Interviewer: What is the starting design, and how does it sit on its target?

The target is a DUF2442 domain-containing protein from Chloroflexota: MSTSSDNGQVTPQATGVRIAGNLLRIGLNDGRELKVWIDQAPWLKWLSGATPDQQERWSIEPQGFAVYWEDLDDGVEISHLLEMASANNATIELSLPPPGGGAEYERHVSS

The binder is an antibody Fv: VH: QVQLVQSGAEVRKPGASVKVSCKASGDFFSNTPISWVRQAPGQGLEWMGGIKLVINKANYAQAFQGRVTITANESTSTAYMELSSLRSEDTAIYYCARKGGFKSGFGYWGAGTLVTVSS VL: DIQMTQSPSTLSASIGDRVTITCRASEGVSNLLAWYQQKPGKAPKLLIYKASTLQSGAPSRFSGSGSGTDFTLTISSLQPDDFATYYCQQYNSLPFTFGGGTKLEIK

Folding the sequences together gives this model.
């Protein structure tokens, strides 16, 4: 387990999460949003195959470097998702959220 | 269930290189790193480095920086550790290990690969 | 690098004894501390992770405690199968580092 920053770079922090169907949405503190199509990403089979209750028990790690699922003991690191998005991975989209959509996220904080 | 299968024992002369493989099997594929840990005869455990398979990014302990190269082939779920400029002090059992989850310790270990460096 | 100081280096005890092994980190590692058991010729076996969580399949006589820098592994009633070397390991920060080990010898 590591922080969200390497070599002094500042990685945007997760501030909100929503899972609806096969879409994981992560709001970032710089105003951008990561969308992850969890049914199209083989490395996320642990999440897409989990029960809805298991999927809903997420938390945001300190400094927002990752989203963690306690029941599954697995997670996604923001820096990894950003690297995949910049490599044009089709299962990950990085964008600005639509206007007026900010109330869709939930916030859970891990200790 | 996840199993880690390592390549067989190696004998090398000083100055040579060795490359050890570690294949992860089972249905479990995650973004937890595969690490390499060595143990010289009668000595403790030493983490050498690891690789995050999903993004193919390796990290190394400073003691091994410049001599060790850790790579992976994602399509075969295999990690490799290559140690160069071998010395007799590199004689050890080299383990690959993987965490059982994001906040777990190393729950999965290979059986180890003995590398013997002798003139 | 975070140094992990383990004590004692060797411990002799009788079957039935309560055994305590300590591990000190040079910097805080939160609760991201694991304990391993290793028998000769075998790979290490995870006993405890997150400082106090018992690994599935590990005997309940093993327990762990501590956070930050000071950690303890306890065997509540020593059994013959517990003859082994024990290692602590932090996984809070890279590089991951191990303690020097405690060889547990049964009298």
């Amino acid at each position: 387990m590591s922080t969200s920053s390497d070599n002094g770079q500042v990685t945007p922090q997760a501030t909100g999460v929503r899972i609806a169907g096969n879409l994981l949405r992560i709001g970032l503190n710089d105003g951008r949003e990561l969308k992850v199509w969890i049914d199209q990403a083989p490395w996320l089979k642990w999440l897409s195959g989990a029960t809805p209750d298991q999927q809903e028990r997420w938390s945001i790690e300190p400094q927002g470097f990752a989203v963690y699922w306690e029941d599954l003991d697995d997670g996604v690191e923001i820096s990894h998702l950003l690297e995949m998005a910049s490599a044009n991975n089709a299962t990950i989209e990085l964008s600005l959220p639509p206007p007026g959509g900010g109330a869709e996220y939930e916030r859970h904080v891990s200790s | 269930q996840v199993q880690l299968v390592q390549s067989g024992a190696e004998v090398r002369k000083p100055g040579a290189s060795v490359k050890v493989s570690c294949k992860a099997s089972g249905d479990f594929f995650s973004n937890t790193p595969i690490s390499w840990v060595r143990q010289a005869p009668g000595q403790g455990l030493e983490w050498m480095g690891g690789i995050k398979l999903v993004i193919n990014k390796a990290n190394y302990a400073q003691a091994f920086q410049g001599r060790v190269t850790i790579t992976a082939n994602e399509s075969t779920s295999t990690a490799y550790m290559e140690l160069s400029s071998l010395r007799s002090e590199d004689t050890a059992i080299y383990y690959c290990a993987r965490k059982g989850g994001f906040k777990s310790g190393f729950g999965y270990w290979g059986a180890g690969t003995l590398v013997t460096v002798s003139s | 690098d975070i140094q992990m100081t383990q004590s004692p280096s060797t411990l002799s005890a009788s079957i039935g004894d309560r055994v305590t092994i300590t591990c000190r980190a040079s910097e805080g590692v939160s609760n991201l501390l694991a304990w391993y058991q290793q028998k000769p010729g075998k790979a290490p076996k995870l006993l405890i992770y997150k400082a106090s969580t018992l690994q599935s399949g590990a005997p309940s006589r093993f327990s762990g405690s501590g956070s930050g820098t000071d950690f303890t592994l306890t065997i509540s009633s020593l059994q013959p199968d517990d003859f082994a070397t024990y290692y602590c390991q932090q996984y809070n920060s890279l590089p991951f580092t191990f303690g020097g080990g405690t060889k547990l010898e049964i009298k």

Designer: Every structure and effect on binding here is a computed prediction, not a measurement. Numbering is sequential along each chain; binder residues are marked heavy or light, and the rest are the target's.

In CDR-H1, heavy F29 and heavy N31 rest against W43, with the asparagine also hydrogen-bonding to the G75 backbone. In CDR-H2, heavy K52, heavy V54 and heavy I55 together cover W43, H80 and M84. In CDR-H3, heavy F102 lies on the target's strands, heavy K103 pairs with E61, and heavy S104 hydrogen-bonds to D73.

Interviewer: What does heavy N31I+I55L+K103F do?

Designer: It ranks far worse than the start. No reliable pose emerges, so I can only infer that losing the G75 hydrogen bond and E61 salt bridge hurts.

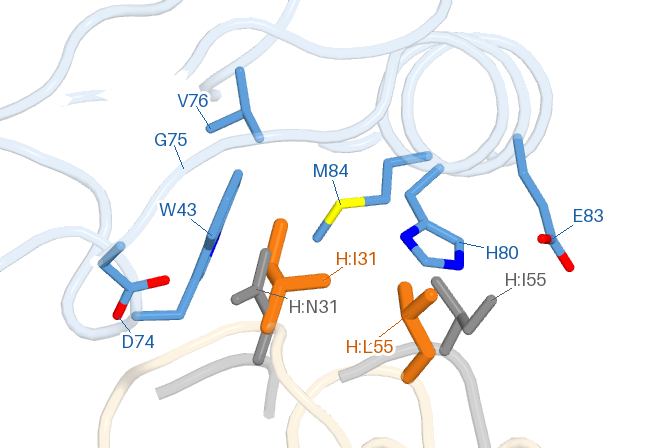
Heavy N31I+I55L near target W43, G75, H80 and M84, with old side chains gray, new ones orange and target residues blue. Dashes in these pictures mark polar contacts in a single prediction; the text counts only contacts that most of the models share.

Interviewer: And heavy F102D + light L32Y+F96Q?

Designer: That is predicted to be strongly deleterious, and its placement is uncertain. Neither light residue has a lasting contact beforehand. Heavy F102 lies against Y68, D74 and E77, among others, and those acids would plausibly repel aspartate.

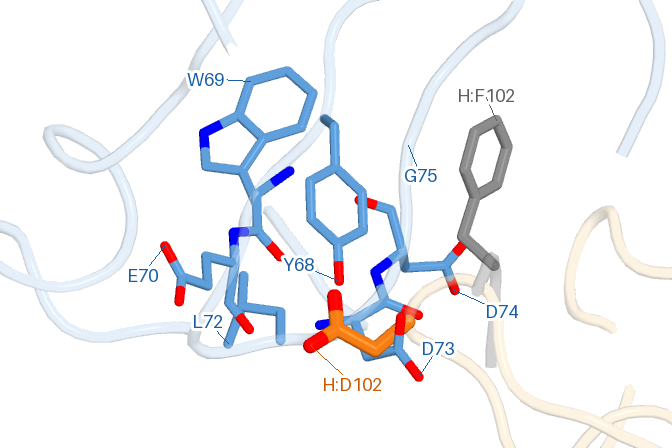
Heavy F102D, laid onto the earlier pose, near target Y68, D73 and D74.

Interviewer: What about heavy V54Y?

Designer: It ranks better and becomes the incumbent. Tyrosine keeps valine's contacts with W43 and M84 and adds a hydrogen bond to H80, so a ring with a polar tip seems to suit this patch. Heavy S30 and the heavy N31 backbone gain hydrogen bonds to D74, while heavy F29 leaves W43.

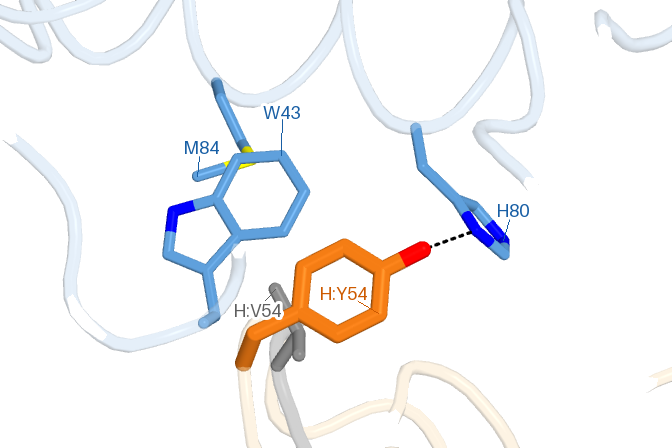
Heavy V54Y beside target W43, H80 and M84.

Interviewer: How does heavy S30A + light Y91S+N92I fare?

Designer: It is computed to be very unfavorable. Alanine lacks the hydroxyl that bonds to D74, and heavy N31 loses its bonds to D74 and G75. The light positions have little or no target contact, but could matter indirectly.

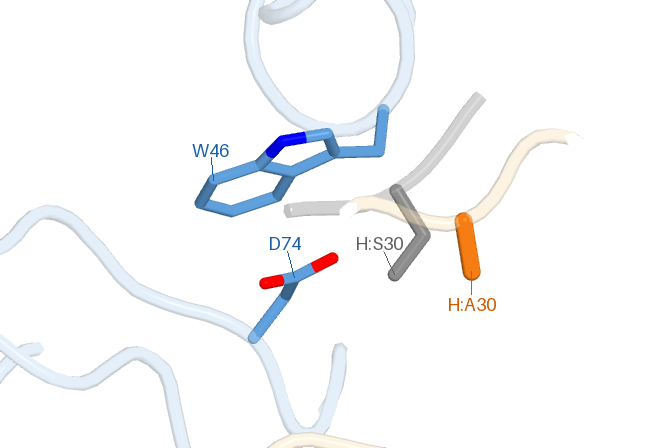
Heavy S30A near target W46 and D74.

Interviewer: What happens with light V29I?

Designer: It is predicted to be neutral, so the incumbent stays. Neither side chain engages the target, which probably explains the indifference.

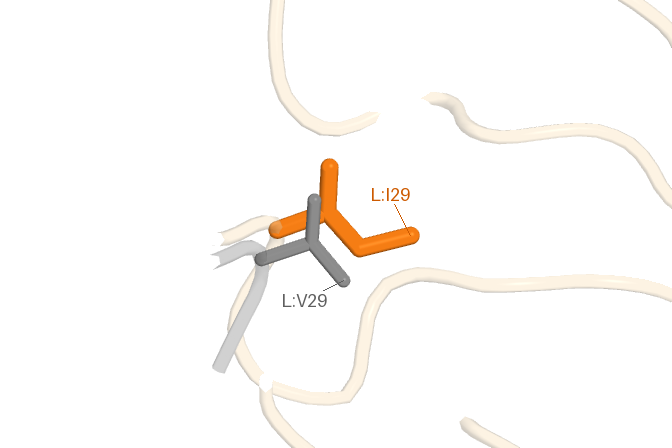
Light V29I, with no target residue close enough to show.

Interviewer: And heavy S30K+Y54A+F102T?

Designer: This design ranks far worse. Lysine trades the D74 bond for contact with W46, and alanine keeps W43 but loses H80 and M84. Threonine preserves a backbone bond to D73 and bonds to D74, yet no longer covers Y68 or G75. Removing both rings probably costs considerable packing.

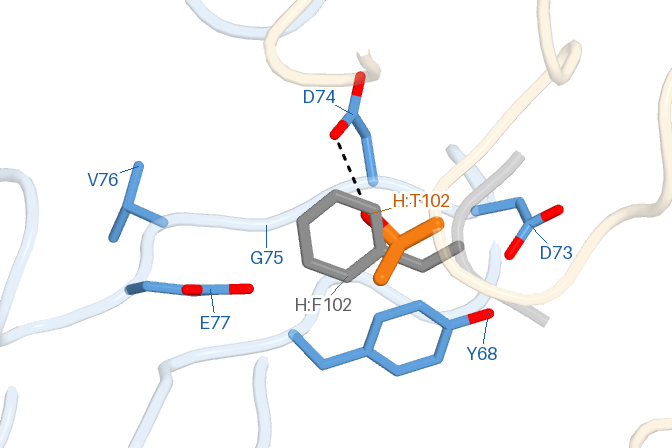
Heavy F102T near target Y68, D73, D74 and G75.

Interviewer: Where does heavy F29Y+K52Y land?

Designer: It is computed to be favorable, and both mutations carry forward. Heavy Y29 rests on K45, just like phenylalanine. Heavy Y52 stays against H80 and replaces lysine's salt bridge to E77 with a hydrogen bond. Heavy N31 also gains a bond to W46 and packing against D74. The loops may fit more snugly, but neither mutation can be credited alone.

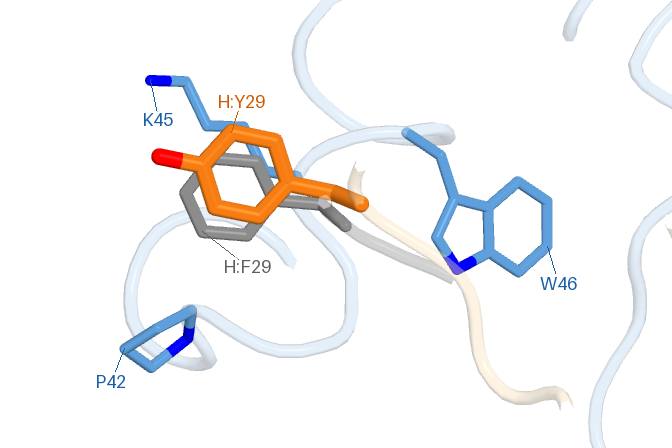
Heavy F29Y near target P42, K45 and W46.

Interviewer: How about heavy Y54I + light N92E+S93D?

Designer: It ranks worse. Isoleucine retains W43 and M84 but loses H80, and CDR-H1 gives up bonds to D74 and W46. That fits a role for the tyrosine, although the new light-chain acids, which make no lasting target contact, may contribute.

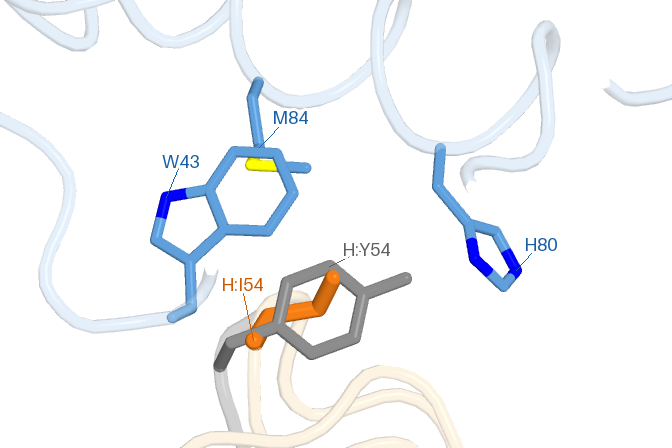
Heavy Y54I beside target W43, H80 and M84.

Interviewer: What does heavy T32Q+P33A+G100Q do?

Designer: It is predicted to be beneficial and becomes the incumbent. The longer heavy Q32 reaches D74 with a hydrogen bond that threonine does not make, while heavy F102 loses contact with E77. The new bond is a plausible cause, but the other two mutations, though off the target, could reshape the loops.

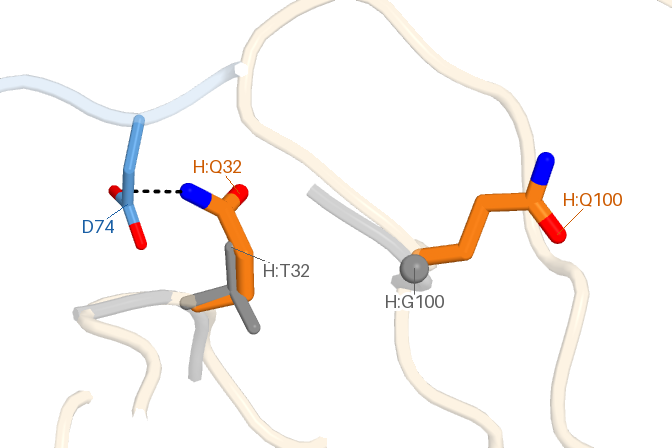
Heavy T32Q+G100Q near target D74.

Interviewer: And heavy N31Y+Y52P+I55Y?

Designer: That ranks far worse. Heavy Y31 leans on P42 and W43 but lacks asparagine's bonds to W46, D74 and G75. Proline abandons E77 and H80, whereas heavy Y55 keeps isoleucine's partners. The first two losses look the likelier explanation.

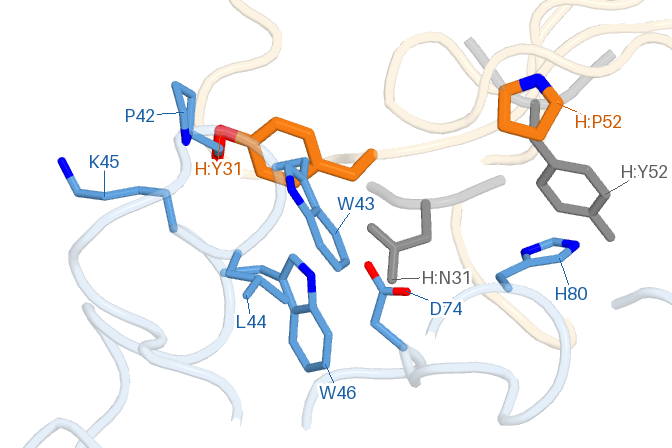
Heavy N31Y+Y52P near target P42, W43, W46, D74 and H80.

Interviewer: How does heavy S30Q+N59T+S104A compare?

Designer: It is computed to be unfavorable. Glutamine drops the bond to D74, and alanine only grazes D73. Heavy position 59 stays off the target. Small hydroxyl side chains appear well matched to these aspartates.

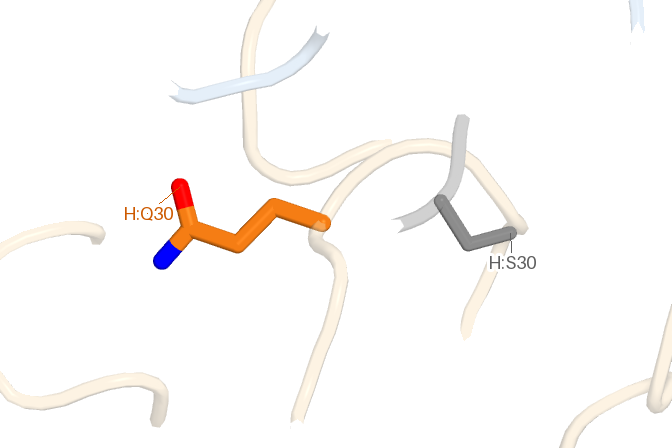
Heavy S30Q, with the old binder laid onto the new pose and no target residue close enough to show.

Interviewer: What about heavy S30F+G101Y+F102I?

Designer: It is predicted to be strongly deleterious. The pose is too uncertain to read contacts from. The design removes a D74 partner and the ring on Y68, and replacing glycine may strain CDR-H3.

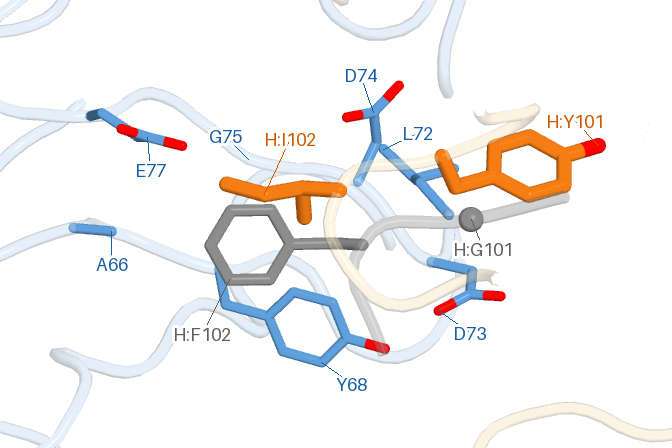
Heavy G101Y+F102I near target Y68, D73, D74 and G75.

Interviewer: And heavy K57N+G101Y?

Designer: It ranks far worse. Heavy K57 lies against H80 and forms a salt bridge with E83, which asparagine scarcely reaches. Heavy Y101 rests on D73, the binder shifts, and heavy N31 loses bonds to W46 and D74. New contacts, including a salt bridge from light K50 to D73, apparently cannot compensate.

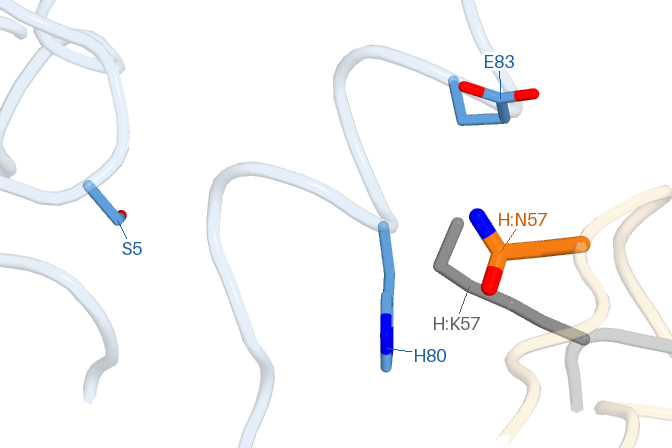
Heavy K57N near target H80 and E83.

Interviewer: What happens with heavy Y52F?

Designer: It ranks about the same, so tyrosine stays. Phenylalanine keeps the H80 contact without the E77 hydrogen bond, suggesting that the ring matters more than its hydroxyl.

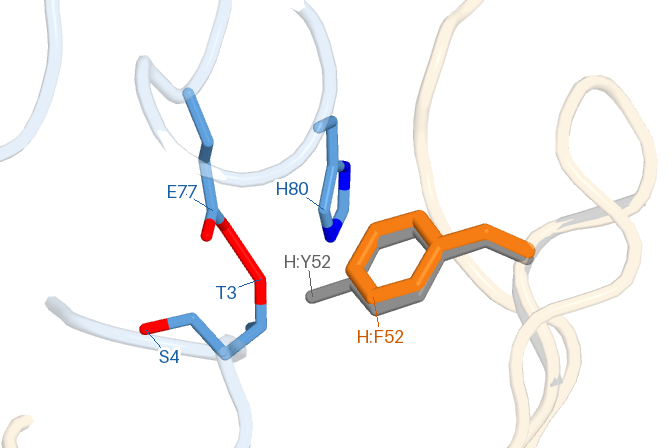
Heavy Y52F near target E77 and H80.

Interviewer: How does heavy K103L fare?

Designer: It is computed to be unfavorable. Leucine keeps the Y68 contact and backbone bond to D73, and also touches M1, but cannot pair with E61. The positive charge therefore seems useful here.

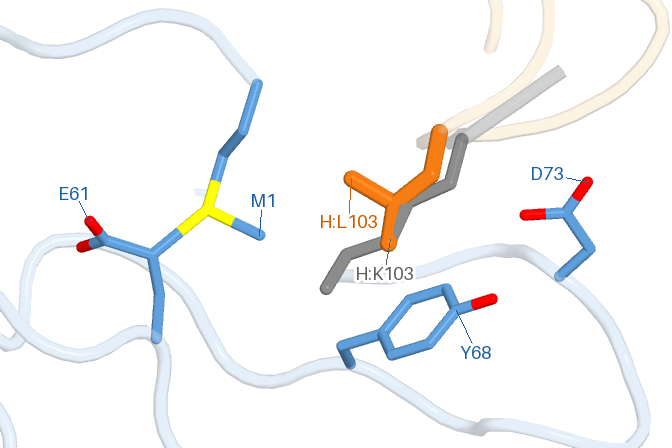
Heavy K103L near target M1, E61, Y68 and D73.

Interviewer: Which design is best overall?

Designer: The one carrying heavy F29Y+T32Q+P33A+K52Y+V54Y+G100Q ranks far better than the start, with a confidently predicted interface.

Its sequence is: VH: QVQLVQSGAEVRKPGASVKVSCKASGDFYSNQAISWVRQAPGQGLEWMGGIYLYINKANYAQAFQGRVTITANESTSTAYMELSSLRSEDTAIYYCARKQGFKSGFGYWGAGTLVTVSS VL: DIQMTQSPSTLSASIGDRVTITCRASEGVSNLLAWYQQKPGKAPKLLIYKASTLQSGAPSRFSGSGSGTDFTLTISSLQPDDFATYYCQQYNSLPFTFGGGTKLEIK

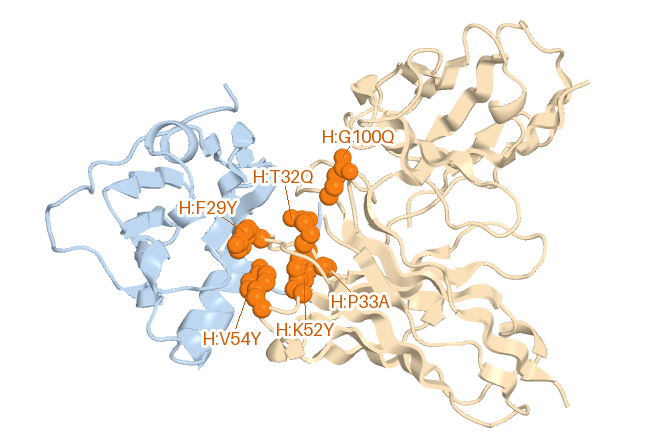
The whole final complex, target pale blue and binder pale orange, with side chains that differ from the start as orange spheres.

Interviewer: What does this target want from a binder?

Designer: The predictions favor hydrogen-bond donors along the D73 to G75 strand: heavy S30, heavy N31, heavy Q32 and heavy S104. They favor rings for packing, with heavy F102 over Y68 and G75, heavy Y54 among W43, H80 and M84, and tyrosine or phenylalanine at heavy position 52. They also favor lysines facing acids, heavy K103 at E61 and probably heavy K57 at E83.

They disfavor designs that shrink those rings, put an acid at heavy position 102, replace the small polar contacts, or add bulk at heavy G101. Most of those mutations come in combinations, so their individual costs remain inferences.